# Mutating a minibinder against Legionella haloacid dehalogenase

The target was haloacid dehalogenase from Legionella.

Target sequence: MPLFIIDFDETIASENTHNAVSHITTGGIDSVWAIIKNIPPIGGEEIWQKTIRSIIENGHRLAIASFNAYGSTVIPQYLEEVIGLSSEEIKKIHIESWLPMNPDTSDKNEHIQYVIQEMGYKGSPESIVLIDDDLKNIRSAQAKGYRAILATNNYMQKIQSLSYDWNQPISTSSFFKKVPANNKEDNSTSKNQCLIM

Starting binder: MKILGDKFTDEEVRALIEEVKDMPNEELVAFLEETSLSDKKLMILGIREYVKAHKLDLMSEEGIVLKRIFKVLQKQVPQEDVGFLLQ

In silico complex, binder last:
């Protein structure tokens, strides 16, 4: 079972939202939302609806990871009001949007570790896919053994394709049970257990 | 929670960890809600300095508790002063 971790700024939202709101010096979160609600998603809301639904409806795990301190409030609101997801769909998305707790952090690996922990994710690093527009974040994640997709041409199609065609690693042995190549026994009432032996 | 000086010290960070480590998330939120905005800001700065100064393992027991606190503060502070976290 894969875990997809998608960046927000310049990956979902078409701009760096921190830069768009960096002039705000007073007031609360509503002043940030007033600006961010008008930033369109890359490729439009329909492709993002399809991309996110391809992950969730295939039973995969999904998180959005961002360095934005406002994102724990703003990102769910963006998913609902701009992307057009239902509240039930949004509840299936883990949001990890904070300033890094380690001030020397220069990549997404701190956030990835907390996503793994908070979601109780038990998969191997190869089952984690980071989608991010920043090549440094991509390279740092790959160095930890994660998979990564640079948010450039056709990356949403790559996410959808990977969601539909995901092959689980053998180490996630819960799926070693092959469906037996045998006839269904829809009349399995009964039966003396054949302990003939 | 009330900070006695103009800085959230290492001793205060450790005391906070011990006080909240066994709180469920709803109780932690309510506990931190009682803290003044200015003290919440000092806690954010003090936690970041604590992590840096001690090279804290973020997956340690302390690191896990501090992350819970840090997330709650970063959700509460922007409601009143988002500019503090944009700088």
């Amino acid at each position: 079972m894969p875990l997809f971790i998608i960046d927000f700024d310049e990956t979902i939202a078409s701009e760096n939202t921190h830069n768009a709101v960096s002039h705000i010096t007073t007031g609360g979160i509503d002043s940030v939302w007033a600006i961010i609600k008008n930033i369109p998603p890359i490729g439009g809301e329909e492709i993002w609806q399809k991309t996110i639904r391809s992950i969730i409806e295939n039973g995969h795990r999904l998180a959005i990871a961002s360095f934005n301190a406002y994102g724990s409030t703003v990102i769910p609101q963006y998913l609902e009001e701009v992307i057009g997801l239902s509240s039930e769909e949004i509840k299936k998305i883990h949001i990890e949007s904070w300033l890094p707790m380690n001030p020397d952090t220069s990549d997404k690996n701190e956030h990835i570790q907390y996503v793994i922990q908070e979601m109780g994710y038990k998969g191997s690093p190869e089952s984690i896919v980071l989608i991010d527009d920043d090549l440094k974040n991509i390279r740092s994640a790959q160095a930890k053994g994660y998979r990564a997709i640079l948010a450039t041409n056709n990356y949403m199609q790559k996410i959808q394709s990977l969601s539909y065609d995901w092959n689980q690693p053998i180490s996630t042995s819960s799926f070693f049970k092959k469906v037996p190549a045998n006839n269904k026994e829809d009349n399995s009432t009964s039966k003396n257990q054949c302990l003939i032996m | 929670m009330k900070i006695l000086g103009d800085k959230f010290t290492d001793e205060e960070v450790r005391a906070l960890i011990e006080e909240v480590k066994d709180m469920p998330n709803e109780e932690l939120v309510a506990f931190l809600e009682e803290t003044s905005l200015s003290d919440k800001k000092l806690m954010i700065l003090g936690i970041r300095e604590y992590v840096k100064a001690h090279k804290l393992d973020l997956m340690s027991e302390e690191g896990i508790v501090l992350k819970r606190i840090f997330k709650v503060l970063q959700k509460q502070v922007p409601q009143e002063d988002v500019g503090f976290l944009l700088q």

All structures and binding outcomes described here were computed rather than measured.

## Step 1: K71G

K71, in the binder's fourth helix, formed a salt bridge with target E96 and lay against W98. With glycine there, the binder was predicted to fall far short of the parent, meaning the best design so far. G71 made no steady contact, and nearby residues lost touch with target Q117. Removing the side chain probably cost both packing and helix stability.

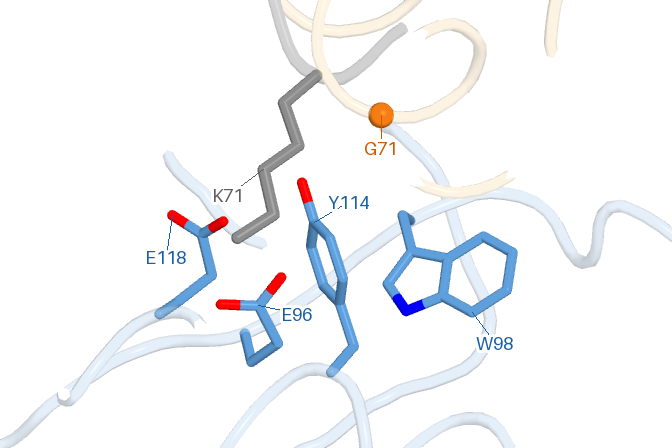
K71G near target E96, W98, Y114 and E118, with the old side chain in gray, the new one in orange and target residues in blue. Each close-up shows one of several predicted models, with close polar atoms joined by dashes; the text follows the consensus of the predictions, so the two can differ.

## Step 2: P78A

Farther along that helix, P78 shared a backbone hydrogen bond with target I29. Carrying P78A, the design was predicted to bind more strongly, and it became the parent. Alanine kept the bond and also nestled against I29. Proline fits poorly in most helical positions, so replacing it may have eased strain.

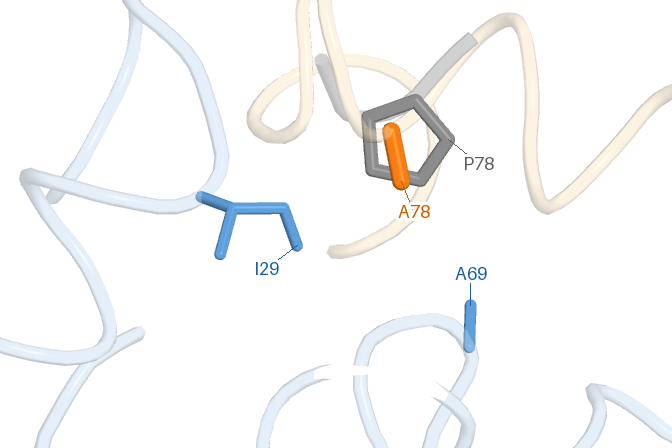
P78A beside target I29 and A69.

## Step 3: K71W

Tryptophan next replaced K71, the partner of target E96 and W98. Predicted affinity held level, and the parent kept its lysine. W71 gave up the salt bridge but touched target W98 and S72. Set beside the glycine result, this suggests that a side chain reaching W98 mattered more than the charge itself.

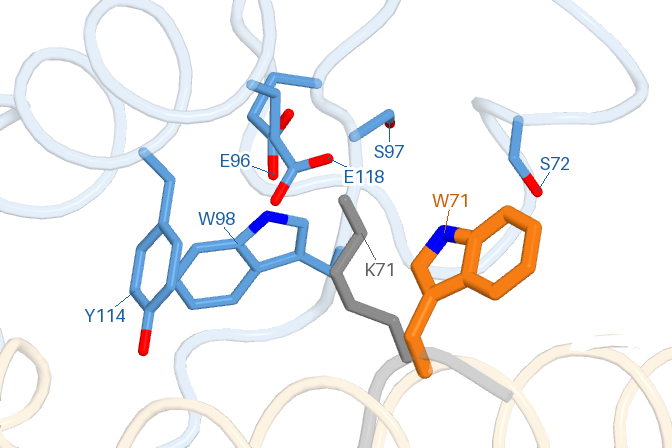
K71W with target S72, E96, W98 and their neighbours.

## Step 4: M59Y and Q74Y

The binder's loop residue M59 touched target Q113, while Q74 in helix 4 met target W98 and L99 and hydrogen-bonded to the L99 backbone. With tyrosine at both, the model performed far worse than the parent, and the pair was dropped.

Y59 still touched Q113. Y74 reached target A69 but lost the backbone bond, and binder L86 lost its bond to target H18. A ring may be a poor substitute for glutamine's amide here, though neither mutation was tested alone.

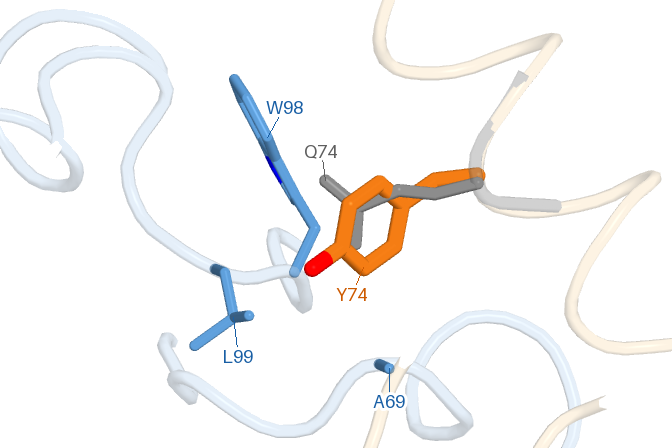
Q74Y beside target A69, W98 and L99.

## Step 5: L58R and V82P

L58, in a binder loop, rested on target E110. V82, in helix 5, touched target G28 and V32 and made a backbone hydrogen bond with G27. With L58R and V82P, expected binding was much like the parent's, and neither was kept.

R58 stayed on E110, while P82, having no backbone NH, lost the G27 bond. A new salt bridge from binder K67 to E110 may have offset that loss.

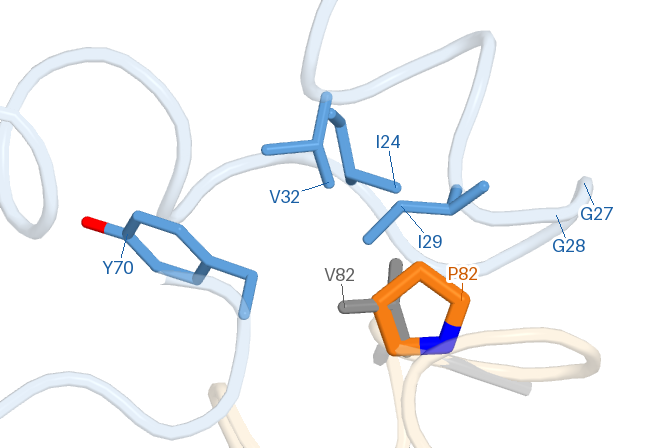
V82P among target residues including G27, G28 and V32.

## Step 6: G83V

G83 in helix 5 only grazed target I24, T25 and G27. When it became valine, computed affinity was essentially unchanged, so glycine stayed. V83 settled against target I24, T25 and T26, but extra contact with this loop apparently offered little.

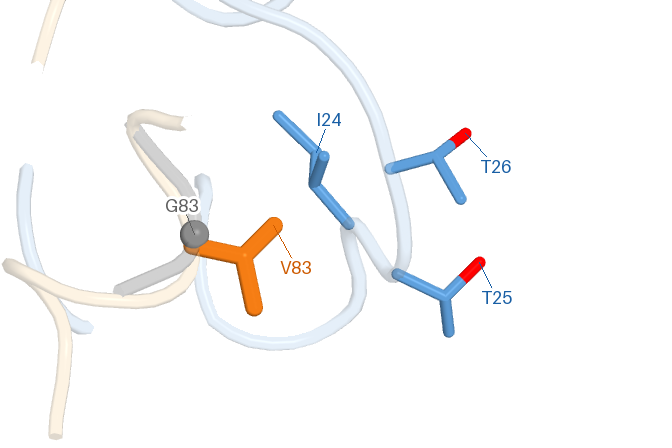
G83V beside target I24, T25 and T26.

## Step 7: K67H

K67 in helix 4 lay against target M101 and Y114. The histidine variant outperformed the parent in the predictions and took its place. H67 kept both contacts and added target W98, while the backbone of binder L58 gained a hydrogen bond to Y114. A ring probably suited this largely aromatic patch better than a flexible, charged chain.

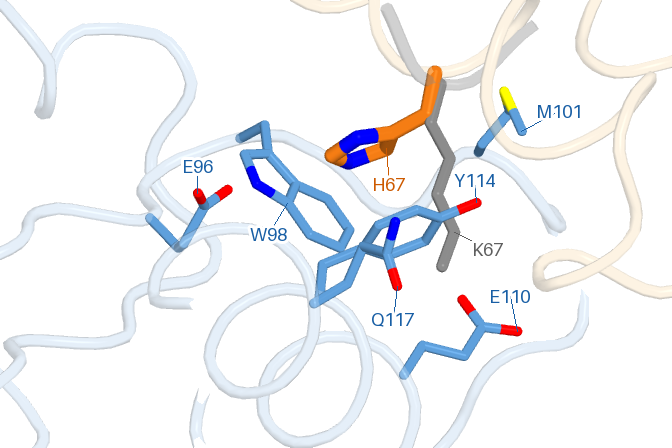
K67H with target W98, M101, Y114 and surrounding residues.

## Step 8: E80H

E80, late in helix 4, made only glancing contact with target G27 and G28. With histidine there, the design was predicted to bind about as well as the parent and was set aside. H80 stayed just as peripheral, which likely explains why its chemistry mattered so little.

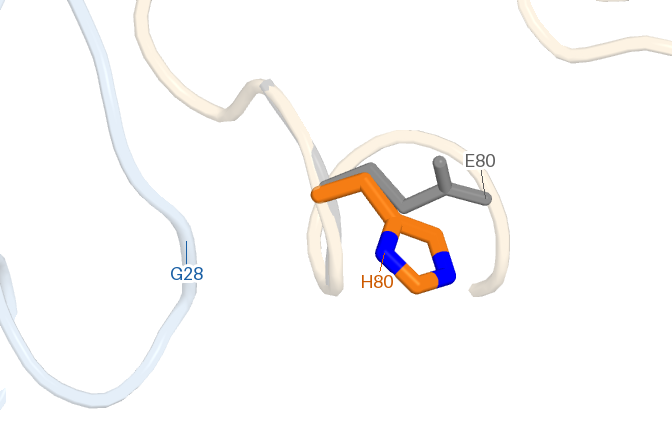
E80H near target G28.

## Step 9: V51T and A78S

V51 in helix 3 touched target M101 and N102, and binder A78 made a backbone bond to target I29. When they became threonine and serine, modelled affinity was preserved, and the parent stayed as it was. Both new residues kept those contacts, suggesting that the hydroxyl groups fitted but found nothing useful to do.

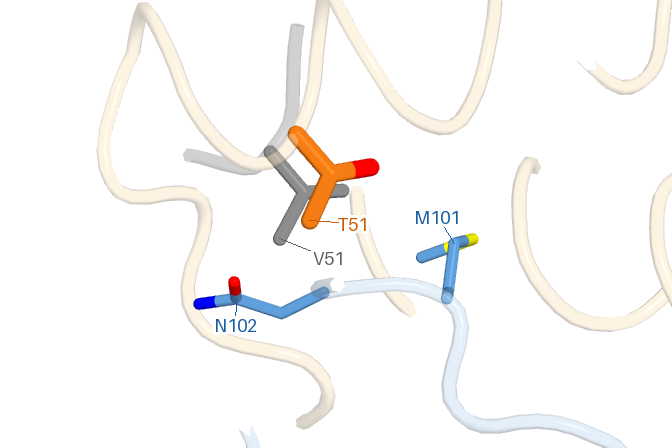
V51T beside target M101 and N102.

## Step 10: L85M

L85 in helix 5 sat against target A69. The methionine version was computed to perform like the parent and was not retained. M85 touched both A69 and target L99, so either hydrophobic side chain seemed able to fill this space.

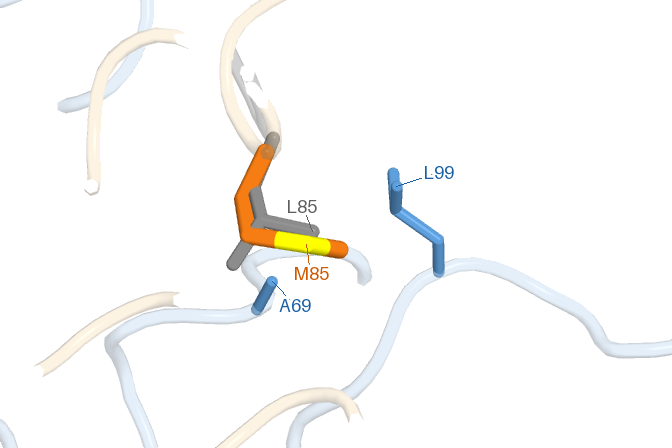
L85M with target A69 and L99.

## Step 11: Q79R

Q79 in helix 4 leaned on target I29. Carrying arginine instead, the binder was expected to be neither stronger nor weaker, and glutamine remained. R79 only brushed target G28 and I29, which suggests that the original contact contributed little.

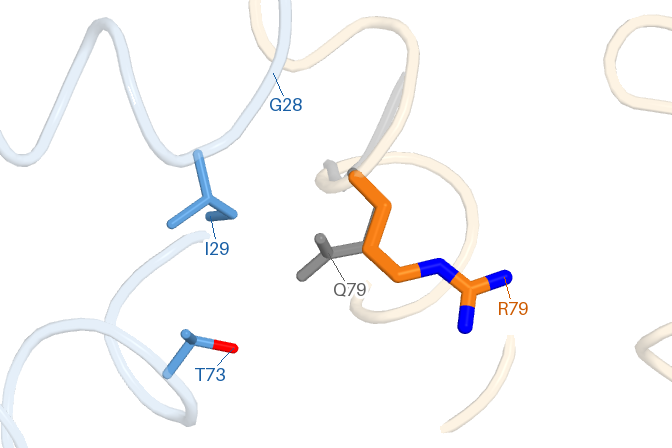
Q79R near target G28, I29 and T73.

## Step 12: H67F and F70Y

These binder positions sat a turn apart in helix 4, with H67 against target W98, M101 and Y114, and F70 against target P100 and M101. With both mutations, predicted affinity climbed, and this design became the parent.

F67 kept its neighbours and reached target E118, which also formed a salt bridge with binder K71. The binder's new Y70 added contact with target L99 and hydrogen-bonded to the backbone of L99 and P100. Phenylalanine plausibly suited the hydrophobic patch while tyrosine's hydroxyl satisfied exposed backbone, but the credit cannot be divided between them.

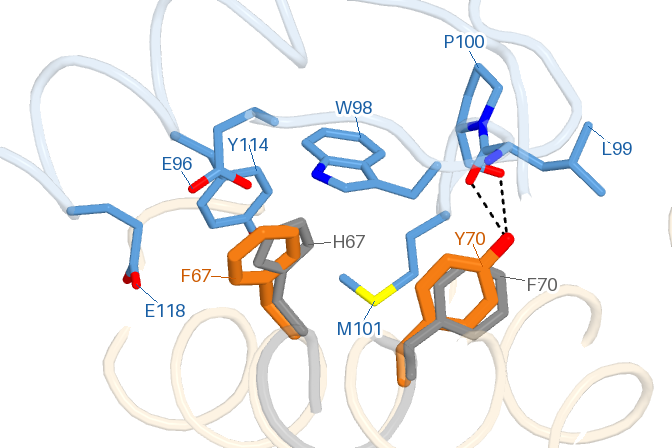
H67F and F70Y among target residues including W98, L99, P100, M101, Y114 and E118.

## Step 13: K52Y

K52 in helix 3 touched target P103 and formed a salt bridge with D104. With tyrosine there, the binder matched the parent in the predictions, and lysine was kept. Y52 lay against both residues without the charge pair. The bridge may have been worth little, or the ring's packing may have made up for it.

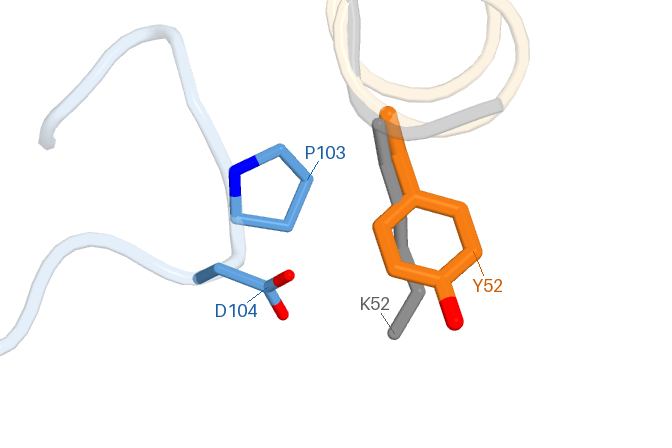
K52Y beside target P103 and D104.

## Step 14: R48G

R48, also in helix 3, hydrogen-bonded to the backbone of target P100 and touched M101 and P103. Carrying R48G, the design was predicted to be a weaker binder and was discarded. Glycine lost the bond and scarcely reached the target, and binder K52, L66 and F67 shed contacts too. Arginine probably helped seat this target loop, and glycine may also have loosened the helix.

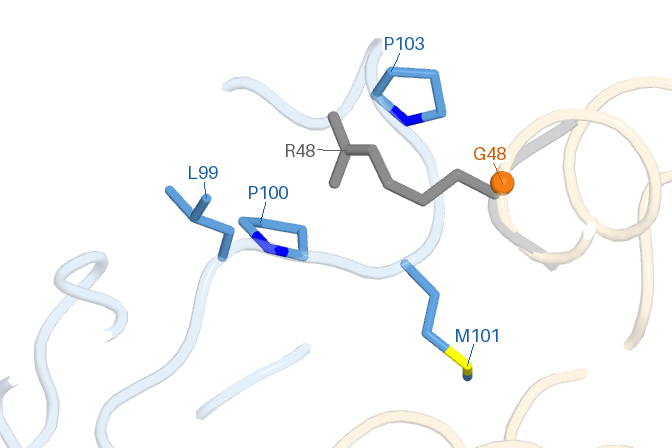
R48G with target L99, P100, M101 and P103.

## Step 15: A78V

In the parent, A78 rested against target I29. With valine in its place, computed affinity stayed about the same, and alanine was retained. V78 touched target I29 and Y70 and made the backbone bond to I29. Since serine had also been tolerated, the earlier gain here probably came from removing proline more than from any particular side chain.

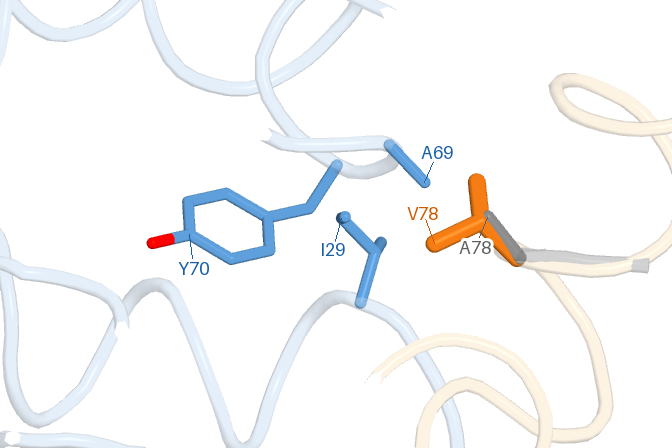
A78V near target I29, A69 and Y70.

## Step 16: V51H and L86W

Binder V51 contacted target M101 and N102. L86, in helix 5, touched target V21 and Y70 and bonded to H18 through its backbone. With V51H and L86W, the design was predicted to underperform the parent by a wide margin, and both were dropped.

H51 gained a hydrogen bond to N102, and W86 spread onto target S22 and I24, trading the H18 bond for one to the S22 backbone. Meanwhile, binder R48 lost its hold on target P100 and P103. The bulkier residues may have displaced existing interactions, though either could have been responsible.

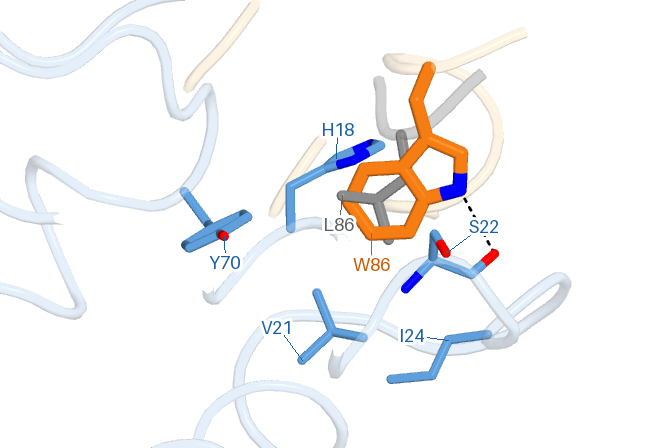
L86W among target H18, V21, S22, I24 and Y70.

## The resulting design

The best design came from step 12. It carried P78A, F70Y and K67F (by way of histidine), and was predicted to bind far better than the starting binder.

Final sequence: MKILGDKFTDEEVRALIEEVKDMPNEELVAFLEETSLSDKKLMILGIREYVKAHKLDLMSEEGIVLFRIYKVLQKQVAQEDVGFLLQ

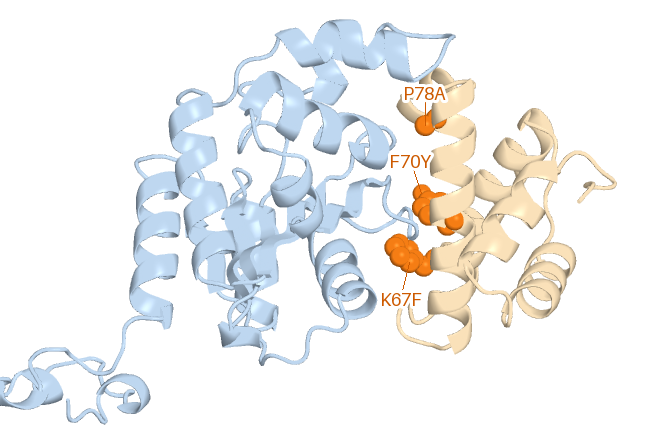
The final complex, with the target in pale blue, the binder in pale orange and side chains that differ from the start as orange spheres.

## What this target wants from a binder

The predictions favored an interface built around the target's W98 to D104 stretch and nearby Y114. On binder helix 4, that meant an aromatic ring at 67 against target W98, M101 and Y114, with the best result pairing phenylalanine there with a tyrosine at 70 that bonded to the target backbone. Position 71 did well with lysine or tryptophan, both large enough to reach W98. Binder R48 and probably Q74 were worth keeping for their hydrogen bonds to the same stretch of backbone.

Elsewhere, the models favored a small residue other than proline at binder position 78 and accepted leucine or methionine at 85. The swaps tried at 52, 79, 80 and 83 made little difference, even when they added contacts. The predictions argued against glycine at 48 or 71, and against the bulky pairs M59Y with Q74Y and V51H with L86W, both of which gained new contacts while losing hydrogen bonds to the target's backbone.